The target, a DinB-like domain-containing protein from Meiothermus: MEYPEQEKFVHAGLTKALLSGLEMAFEGDETNQSYGWYNGLLFSLEPLSAAQAGQSITEGGSTIAAHADHALLTLRVVLAMLNNQRIEADWQSSWKLRQLSEAEWNQLKSELRQQYQATRALIQEKPFWRETELTQMIHHIAHTAYHASAIRQILRSAP

The starting binder, a nanobody: QVQLVETGGGLVQPGGSLKLSCAASGSIFSMFSMGWYRQAPGKQRELVATMFGSGSIISEDSVKGRFTISRDNAKNTVYLQMNSLKPEDTAVYYCNAIVVGPNVEAYWGQGTQVTVSS

Structure prediction before any mutation:
Amino acid sequence: MEYPEQEKFVHAGLTKALLSGLEMAFEGDETNQSYGWYNGLLFSLEPLSAAQAGQSITEGGSTIAAHADHALLTLRVVLAMLNNQRIEADWQSSWKLRQLSEAEWNQLKSELRQQYQATRALIQEKPFWRETELTQMIHHIAHTAYHASAIRQILRSAP
Amino acid sequence: QVQLVETGGGLVQPGGSLKLSCAASGSIFSMFSMGWYRQAPGKQRELVATMFGSGSIISEDSVKGRFTISRDNAKNTVYLQMNSLKPEDTAVYYCNAIVVGPNVEAYWGQGTQVTVSS
């Protein structure tokens, strides 16, 4: 038996947990204070120039910029889902970025931050979670962490 | 914390040469890249040349053939040999390093002025 107040409490708890997971994947702990984690996707990219983002582990492999662009596309899909909308995604093109100008790179980073903040805002105001939405959010958090980890491996493999 | 110290700037006539040096010190985990950026008055900071841990180099087209980046890994020091200097090379030159530990961090030196004028 579910009561309206208990249900609101459970869903507020789900929102809090999802925001925490999203923060871990996108931000991590920039100062090593909040979650005791490494930098997430956003803060791993923030210090990089376009030249640095054009690096990959092997010739022909996915670059840092390609991982970032793919993560951005994924975030756009999730944001559309949270707005009860659908978008067409060109998953293949999101892997093909090799070299960007500084302006293009800064725009990609800016879009990623903006889409992330928009997603956070929608999650924060969401009063109720359907099971399919929860599943999609958990998959998104895991997928974002995958890209953050791949980026950090590229950064560490160049020594 | 990492500190970057640039040396070697100054005033030089067109066609002259300068060698910049940037030494890194402090808590160094993994150095992804070290390199040089410059900023002329009223302009945005731009890449000059950067070297990655692998030894790979990326340089801006306007300095290719004139500027050479090199490093001494034992000293965590990167050098920029600047030849055939032009007035448009006048700028503050900043050393940059990307260091990868628990966090991904960019460090910048205070900059060294290079002035090319007759």

Numbering is sequential along each chain, with no antibody scheme applied. All structures and binding effects here are model predictions, not experimental findings.

The site combines helices and loops. The target's helical Gln52 takes hydrogen bonds from the binder's Ser33 and Asn96, and packing from Phe32, Phe52 and Ile98. The binder's CDR3 runs across the target's Pro47, Asn39, Arg152 and Leu155, while CDR1 and CDR2 approach its C-terminal tail, Ser157 to Pro159. Each variant is compared with the incumbent, the best design so far.

The first variant has arginine in place of Ser30, isoleucine in place of Asn96 and glycine in place of Pro102. Its predicted binding is severely impaired, with no reliable pose. In CDR1, Ser30 only grazes the target's Arg156, whereas in CDR3 Asn96 hydrogen-bonds to the target's Gln52 and the Pro102 backbone to its Asn39 and Arg152. Charge repulsion, a lost bond or a slackened loop could each contribute.

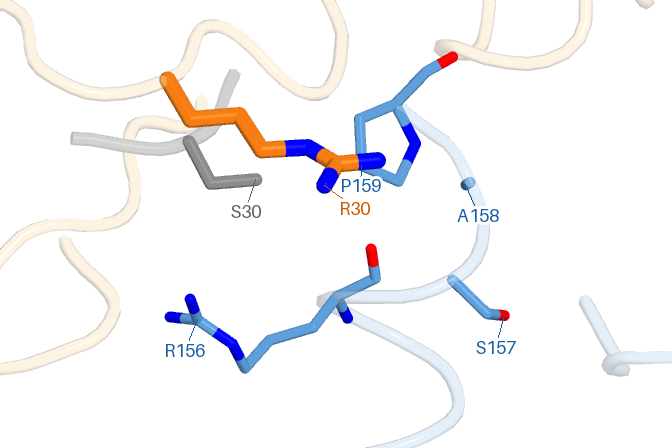
Arginine replacing Ser30 near the target's Arg156, with the old side chain gray, the new one orange and target residues blue. The close-ups each come from a single predicted structure, whose polar contacts are dashed; the text follows the consensus of the predictions, so the two can differ.

With leucine in place of Met31 and valine in place of Phe32, both in CDR1, the complex is expected to be far less stable. Met31 hardly meets the target, but Phe32 lies against its Gln52, Gln55, Leu155 and Ala158. Valine probably cannot span that surface, though no dependable pose confirms this and the mutations are not separated.

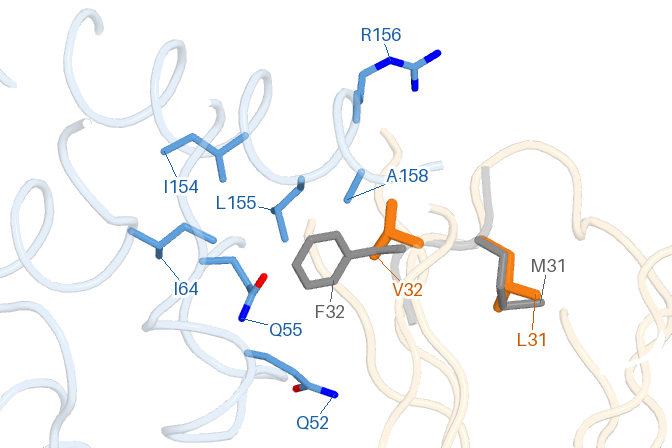
Valine replacing Phe32 and leucine replacing Met31, with the target's Gln52, Gln55 and Leu155.

When threonine is introduced in place of Ser54, arginine in place of Ser56 and arginine in place of Asn103, predicted binding improves. In CDR3, Asn103 hydrogen-bonds to the target's Asn39; arginine still packs there but reaches farther, to a salt bridge with Glu30 and a hydrogen bond with the Asp29 backbone. The two CDR2 newcomers touch only lightly, and the binder's Pro102 loses its backbone bonds. Charge pairing is a plausible but unisolated cause. All three mutations are kept.

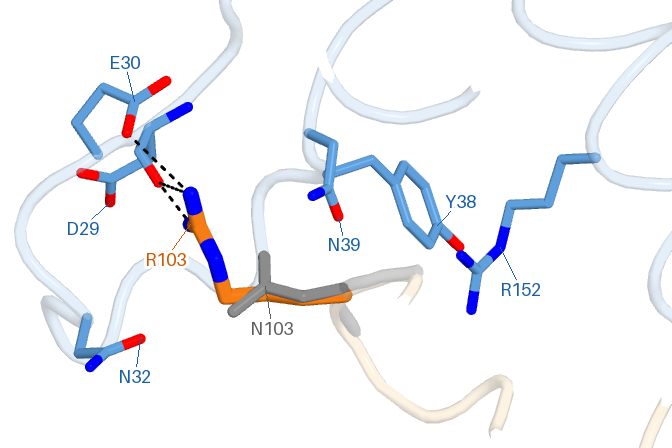
Arginine replacing Asn103, with the target's Asp29, Glu30 and Asn39.

Given tyrosine in place of Ser30, the binder is predicted to grip more tightly. Serine has no steady contact, while tyrosine packs along the target's Arg156, Ser157 and Ala158 and hydrogen-bonds to the backbone of the first and last. A long ring with a polar tip seems suited to this exposed backbone. The binder's Pro102 also recovers its bonds, and this variant becomes the incumbent.

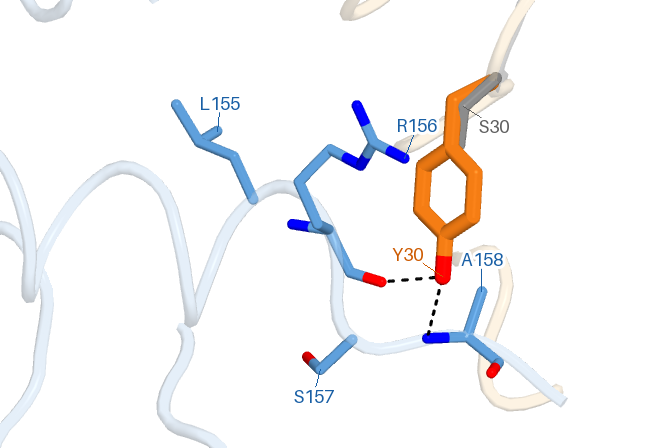
Tyrosine replacing Ser30, with the target's Leu155 to Ala158.

Tryptophan in place of Phe52 and leucine in place of Thr54 greatly impair modelled binding, leaving the pose uncertain. These CDR2 residues respectively rest on the target's Gln52 and Gln55 and brush its tail. Both replacements are bulkier, so crowding at either is possible.

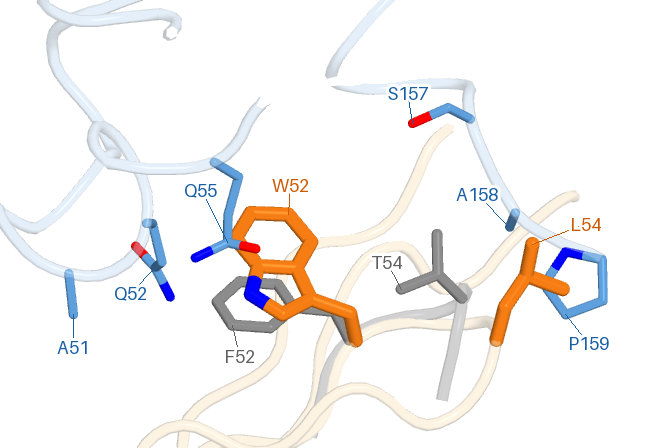
Tryptophan replacing Phe52 and leucine replacing Thr54, with the target's Gln52, Gln55 and Ser157 to Pro159.

If the binder acquires threonine in place of Ile98, the computed complex is much less stable and has no convincing pose. This CDR3 isoleucine covers the target's Pro47, Leu48 and Gln52. Threonine keeps the branched shape but is shorter and polar, suggesting that this largely apolar patch needs hydrocarbon cover.

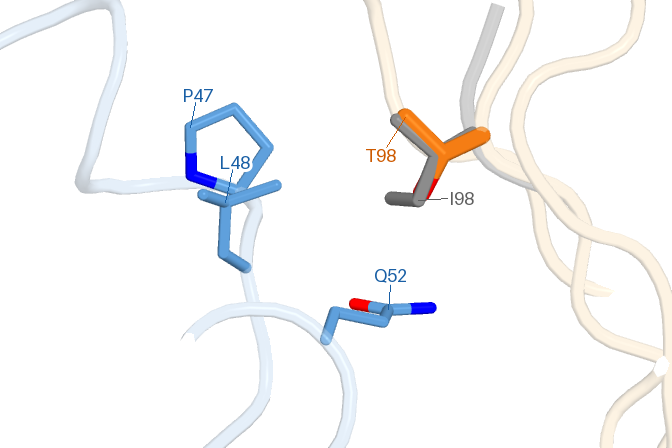
Threonine replacing Ile98, with the target's Pro47, Leu48 and Gln52.

With arginine in place of Ile98 and serine in place of Gly101, predicted binding declines steeply and no trustworthy pose emerges. Arginine would bring charge to the same apolar patch. Gly101 bonds through its backbone to the target's Arg152, and a side chain might disturb that geometry, so either mutation could be responsible.

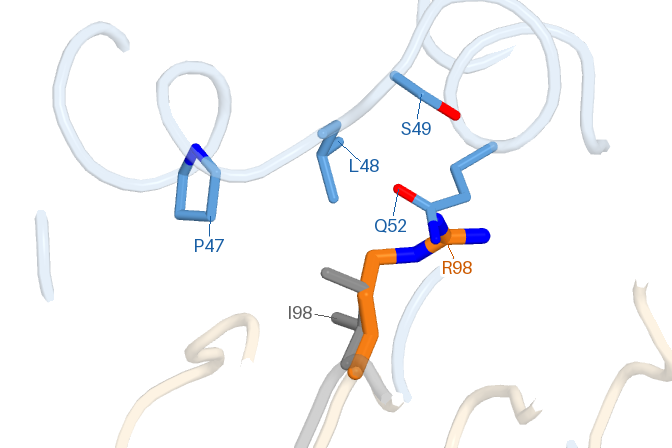
Arginine replacing Ile98, with the target's Pro47, Leu48, Ser49 and Gln52.

Once isoleucine stands in place of Phe32, leucine in place of Gly53 and valine in place of Pro102, the expected grip is far looser, with no settled pose. The variant removes the ring from the target's Gln52, Gln55 and Leu155, adds bulk near its Pro159, and alters the CDR3 backbone that bonds to its Asn39 and Arg152. Their shares are unknown.

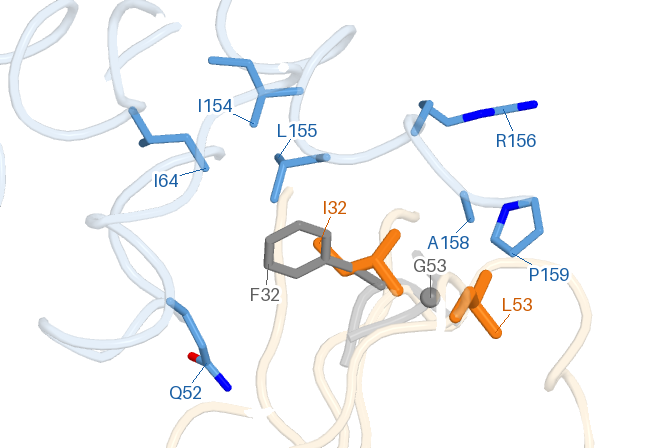
Isoleucine replacing Phe32 and leucine replacing Gly53, with the target's Gln52, Leu155 and Pro159.

Predicted binding is essentially unchanged by histidine in place of Tyr30 and serine in place of Thr54. Histidine packs on the target's Arg156 alone and bonds to the Leu155 backbone instead, while serine, like threonine, skims the tail. The binder's Pro102 loses its bond to the target's Asn39. Another polar ring apparently serves at position 30, but the incumbent stays.

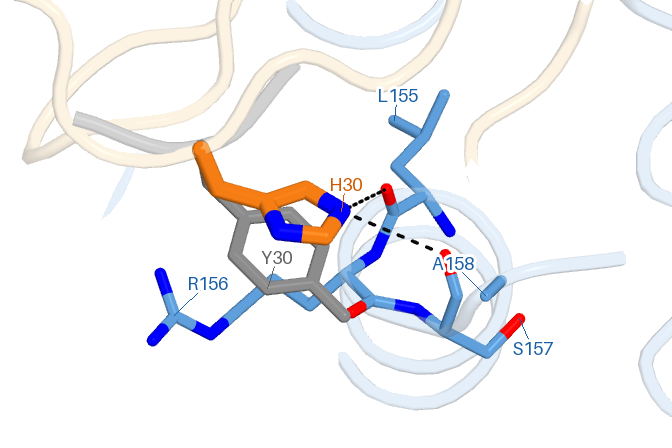
Histidine replacing Tyr30, with the target's Leu155 to Ala158.

Assuming leucine in place of Val100 and proline in place of Arg103, the modelled complex is far less stable and its pose unresolved. Val100 sits on the target's Leu155 and Arg156, where leucine may fit poorly. Proline cannot maintain the salt bridge to the target's Glu30 and may also distort CDR3.

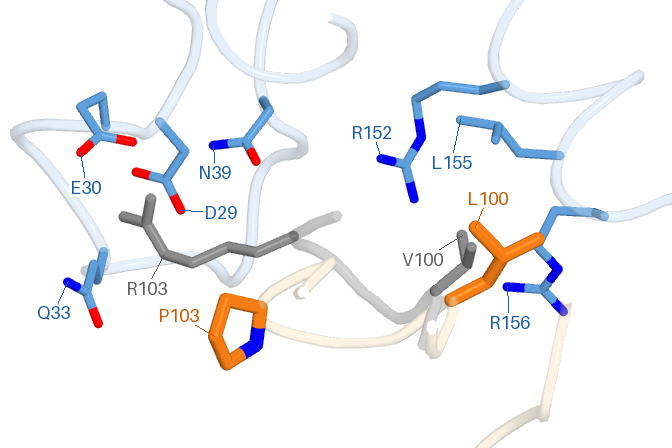
Leucine replacing Val100 and proline replacing Arg103, with the target's Glu30, Asn39, Leu155 and Arg156.

When serine is put in place of Gly53 and valine in place of Ile58, computed binding improves. Glycine merely brushes the target's Pro159, whereas serine hydrogen-bonds to the Ser157 backbone. Valine, like isoleucine, only grazes the target's Ala51 and Gln55. The new bond is the visible difference, though not a proven cause, and both CDR2 mutations go forward.

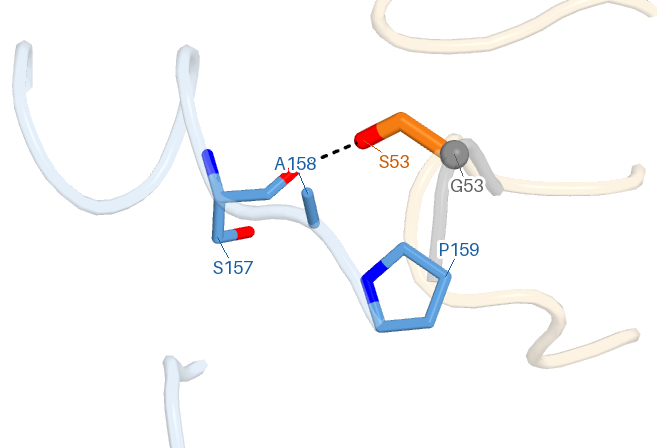
Serine replacing Gly53, with the target's Ser157 to Pro159.

Threonine in place of Ile98, now made in this incumbent, again loosens the predicted grip drastically and gives no reliable pose. Gains elsewhere apparently cannot offset poorer cover of the target's Pro47, Leu48 and Gln52.

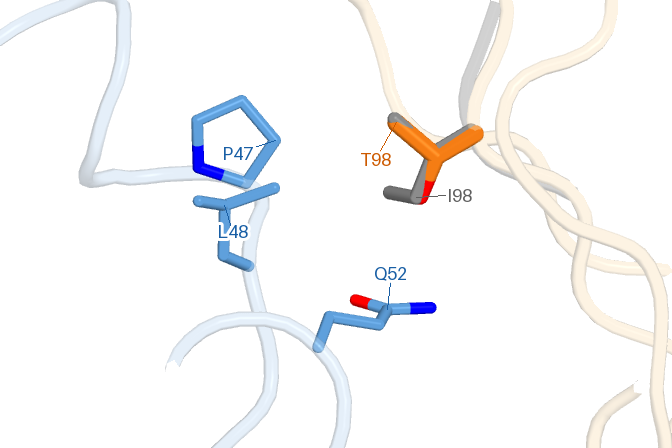
Threonine replacing Ile98, beside the target's Pro47, Leu48 and Gln52.

The variant with proline in place of Arg56 is severely impaired in predicted binding, without a credible pose. In the incumbent, this arginine hydrogen-bonds to the backbone of the target's Ser56 and Ile57. Proline cannot donate such bonds, and since earlier designs dock with serine here, its ring may also strain CDR2.

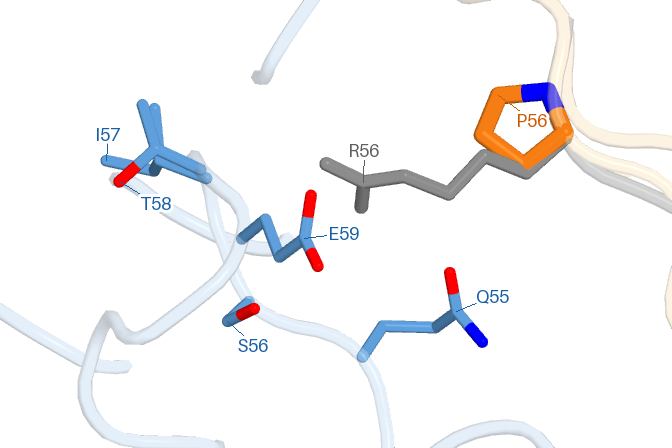
Proline replacing Arg56, with the target's Gln55 to Glu59.

With alanine in place of both Ser53 and Val104, the complex is expected to be much less stable, and its pose is indeterminate. The first mutation removes the hydroxyl that bonds to the target's Ser157. The second trims a CDR3 side chain packed against the target's Ser44, Pro47 and Leu155, perhaps leaving a gap.

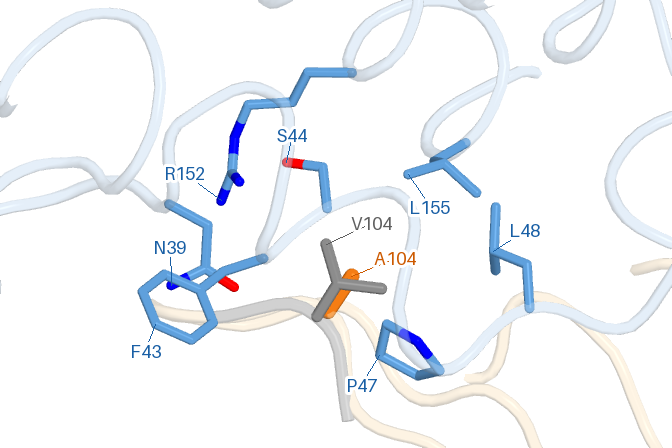
Alanine replacing Val104, with the target's Asn39, Ser44, Pro47 and Leu155.

When methionine goes in place of Phe29 and glycine in place of Ser53, modelled binding holds steady. Position 29, in CDR1, loses a faint touch on the target's Arg156, and position 53 its bond to Ser157. The binder's Tyr30 trades a bond to the target's Arg156 for packing on Ala158. The serine bond thus seems dispensable, unless methionine compensates. The incumbent remains.

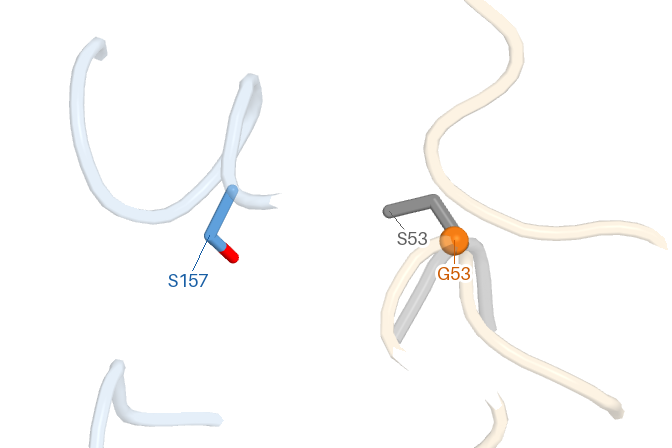
Glycine replacing Ser53, with the target's Ser157.

Once serine alone is put in place of Phe29, the binder is predicted to grip more tightly. The slight contact with the target's Arg156 disappears, as does the packing of the binder's Thr54 on the target's Ala158. These contacts do not explain the gain, but the mutation is kept.

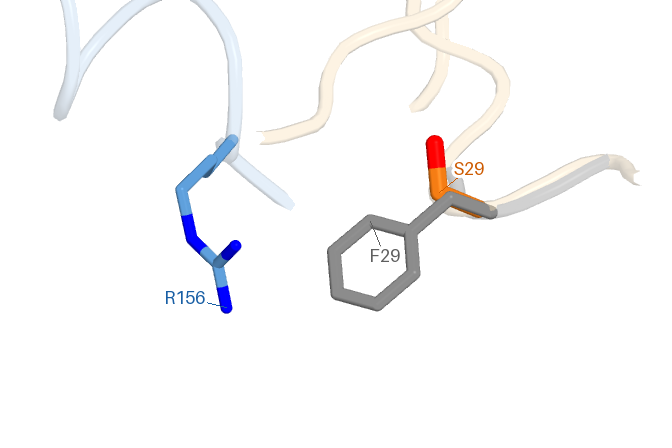
Serine replacing Phe29, with the target's Arg156.

This variant is the best overall, with a confidently modelled interface and far better predicted binding than the start. It carries Ser29, Tyr30, Ser53, Thr54, Arg56, Val58 and Arg103.

Its sequence: QVQLVETGGGLVQPGGSLKLSCAASGSISYMFSMGWYRQAPGKQRELVATMFSTGRIVSEDSVKGRFTISRDNAKNTVYLQMNSLKPEDTAVYYCNAIVVGPRVEAYWGQGTQVTVSS

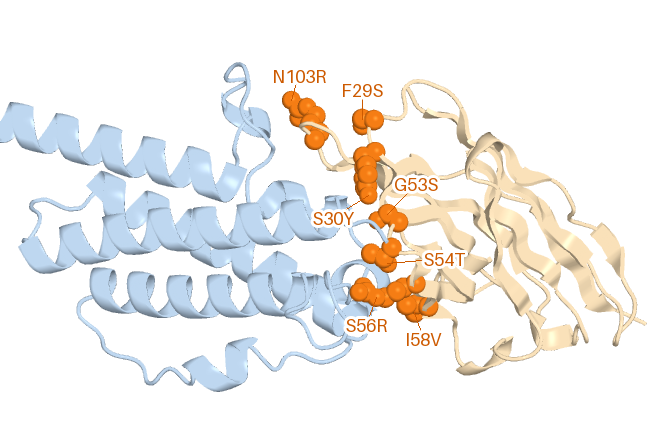
The final complex, target pale blue and binder pale orange, with side chains that differ from the start as orange spheres.

For this target, the predictions favor preserving the central packing. The clearest case is hydrophobic Ile98 over the target's Pro47 and Leu48. The binder's aromatic Phe32 and Phe52 and compact Val100 and Val104 also look worth keeping, although each is changed only alongside other mutations. Its Ser33 and Asn96 supply hydrogen bonds to the target's Gln52, framework Tyr37 bonds to Ser49, and the backbone of Gly101, Pro102 and Val104 engages Arg152 and Asn39.

At the rim, the predictions favor a polar ring at binder position 30, small residues at 53 and 54, serine over phenylalanine at 29, and arginines at 56 and 103, facing target backbone and Glu30 respectively. They disfavor polar residues at 98 and proline at 56 and, less certainly, proline at 103, loss of Pro102, loss of the ring at 32 and added hydrophobic bulk in CDR2.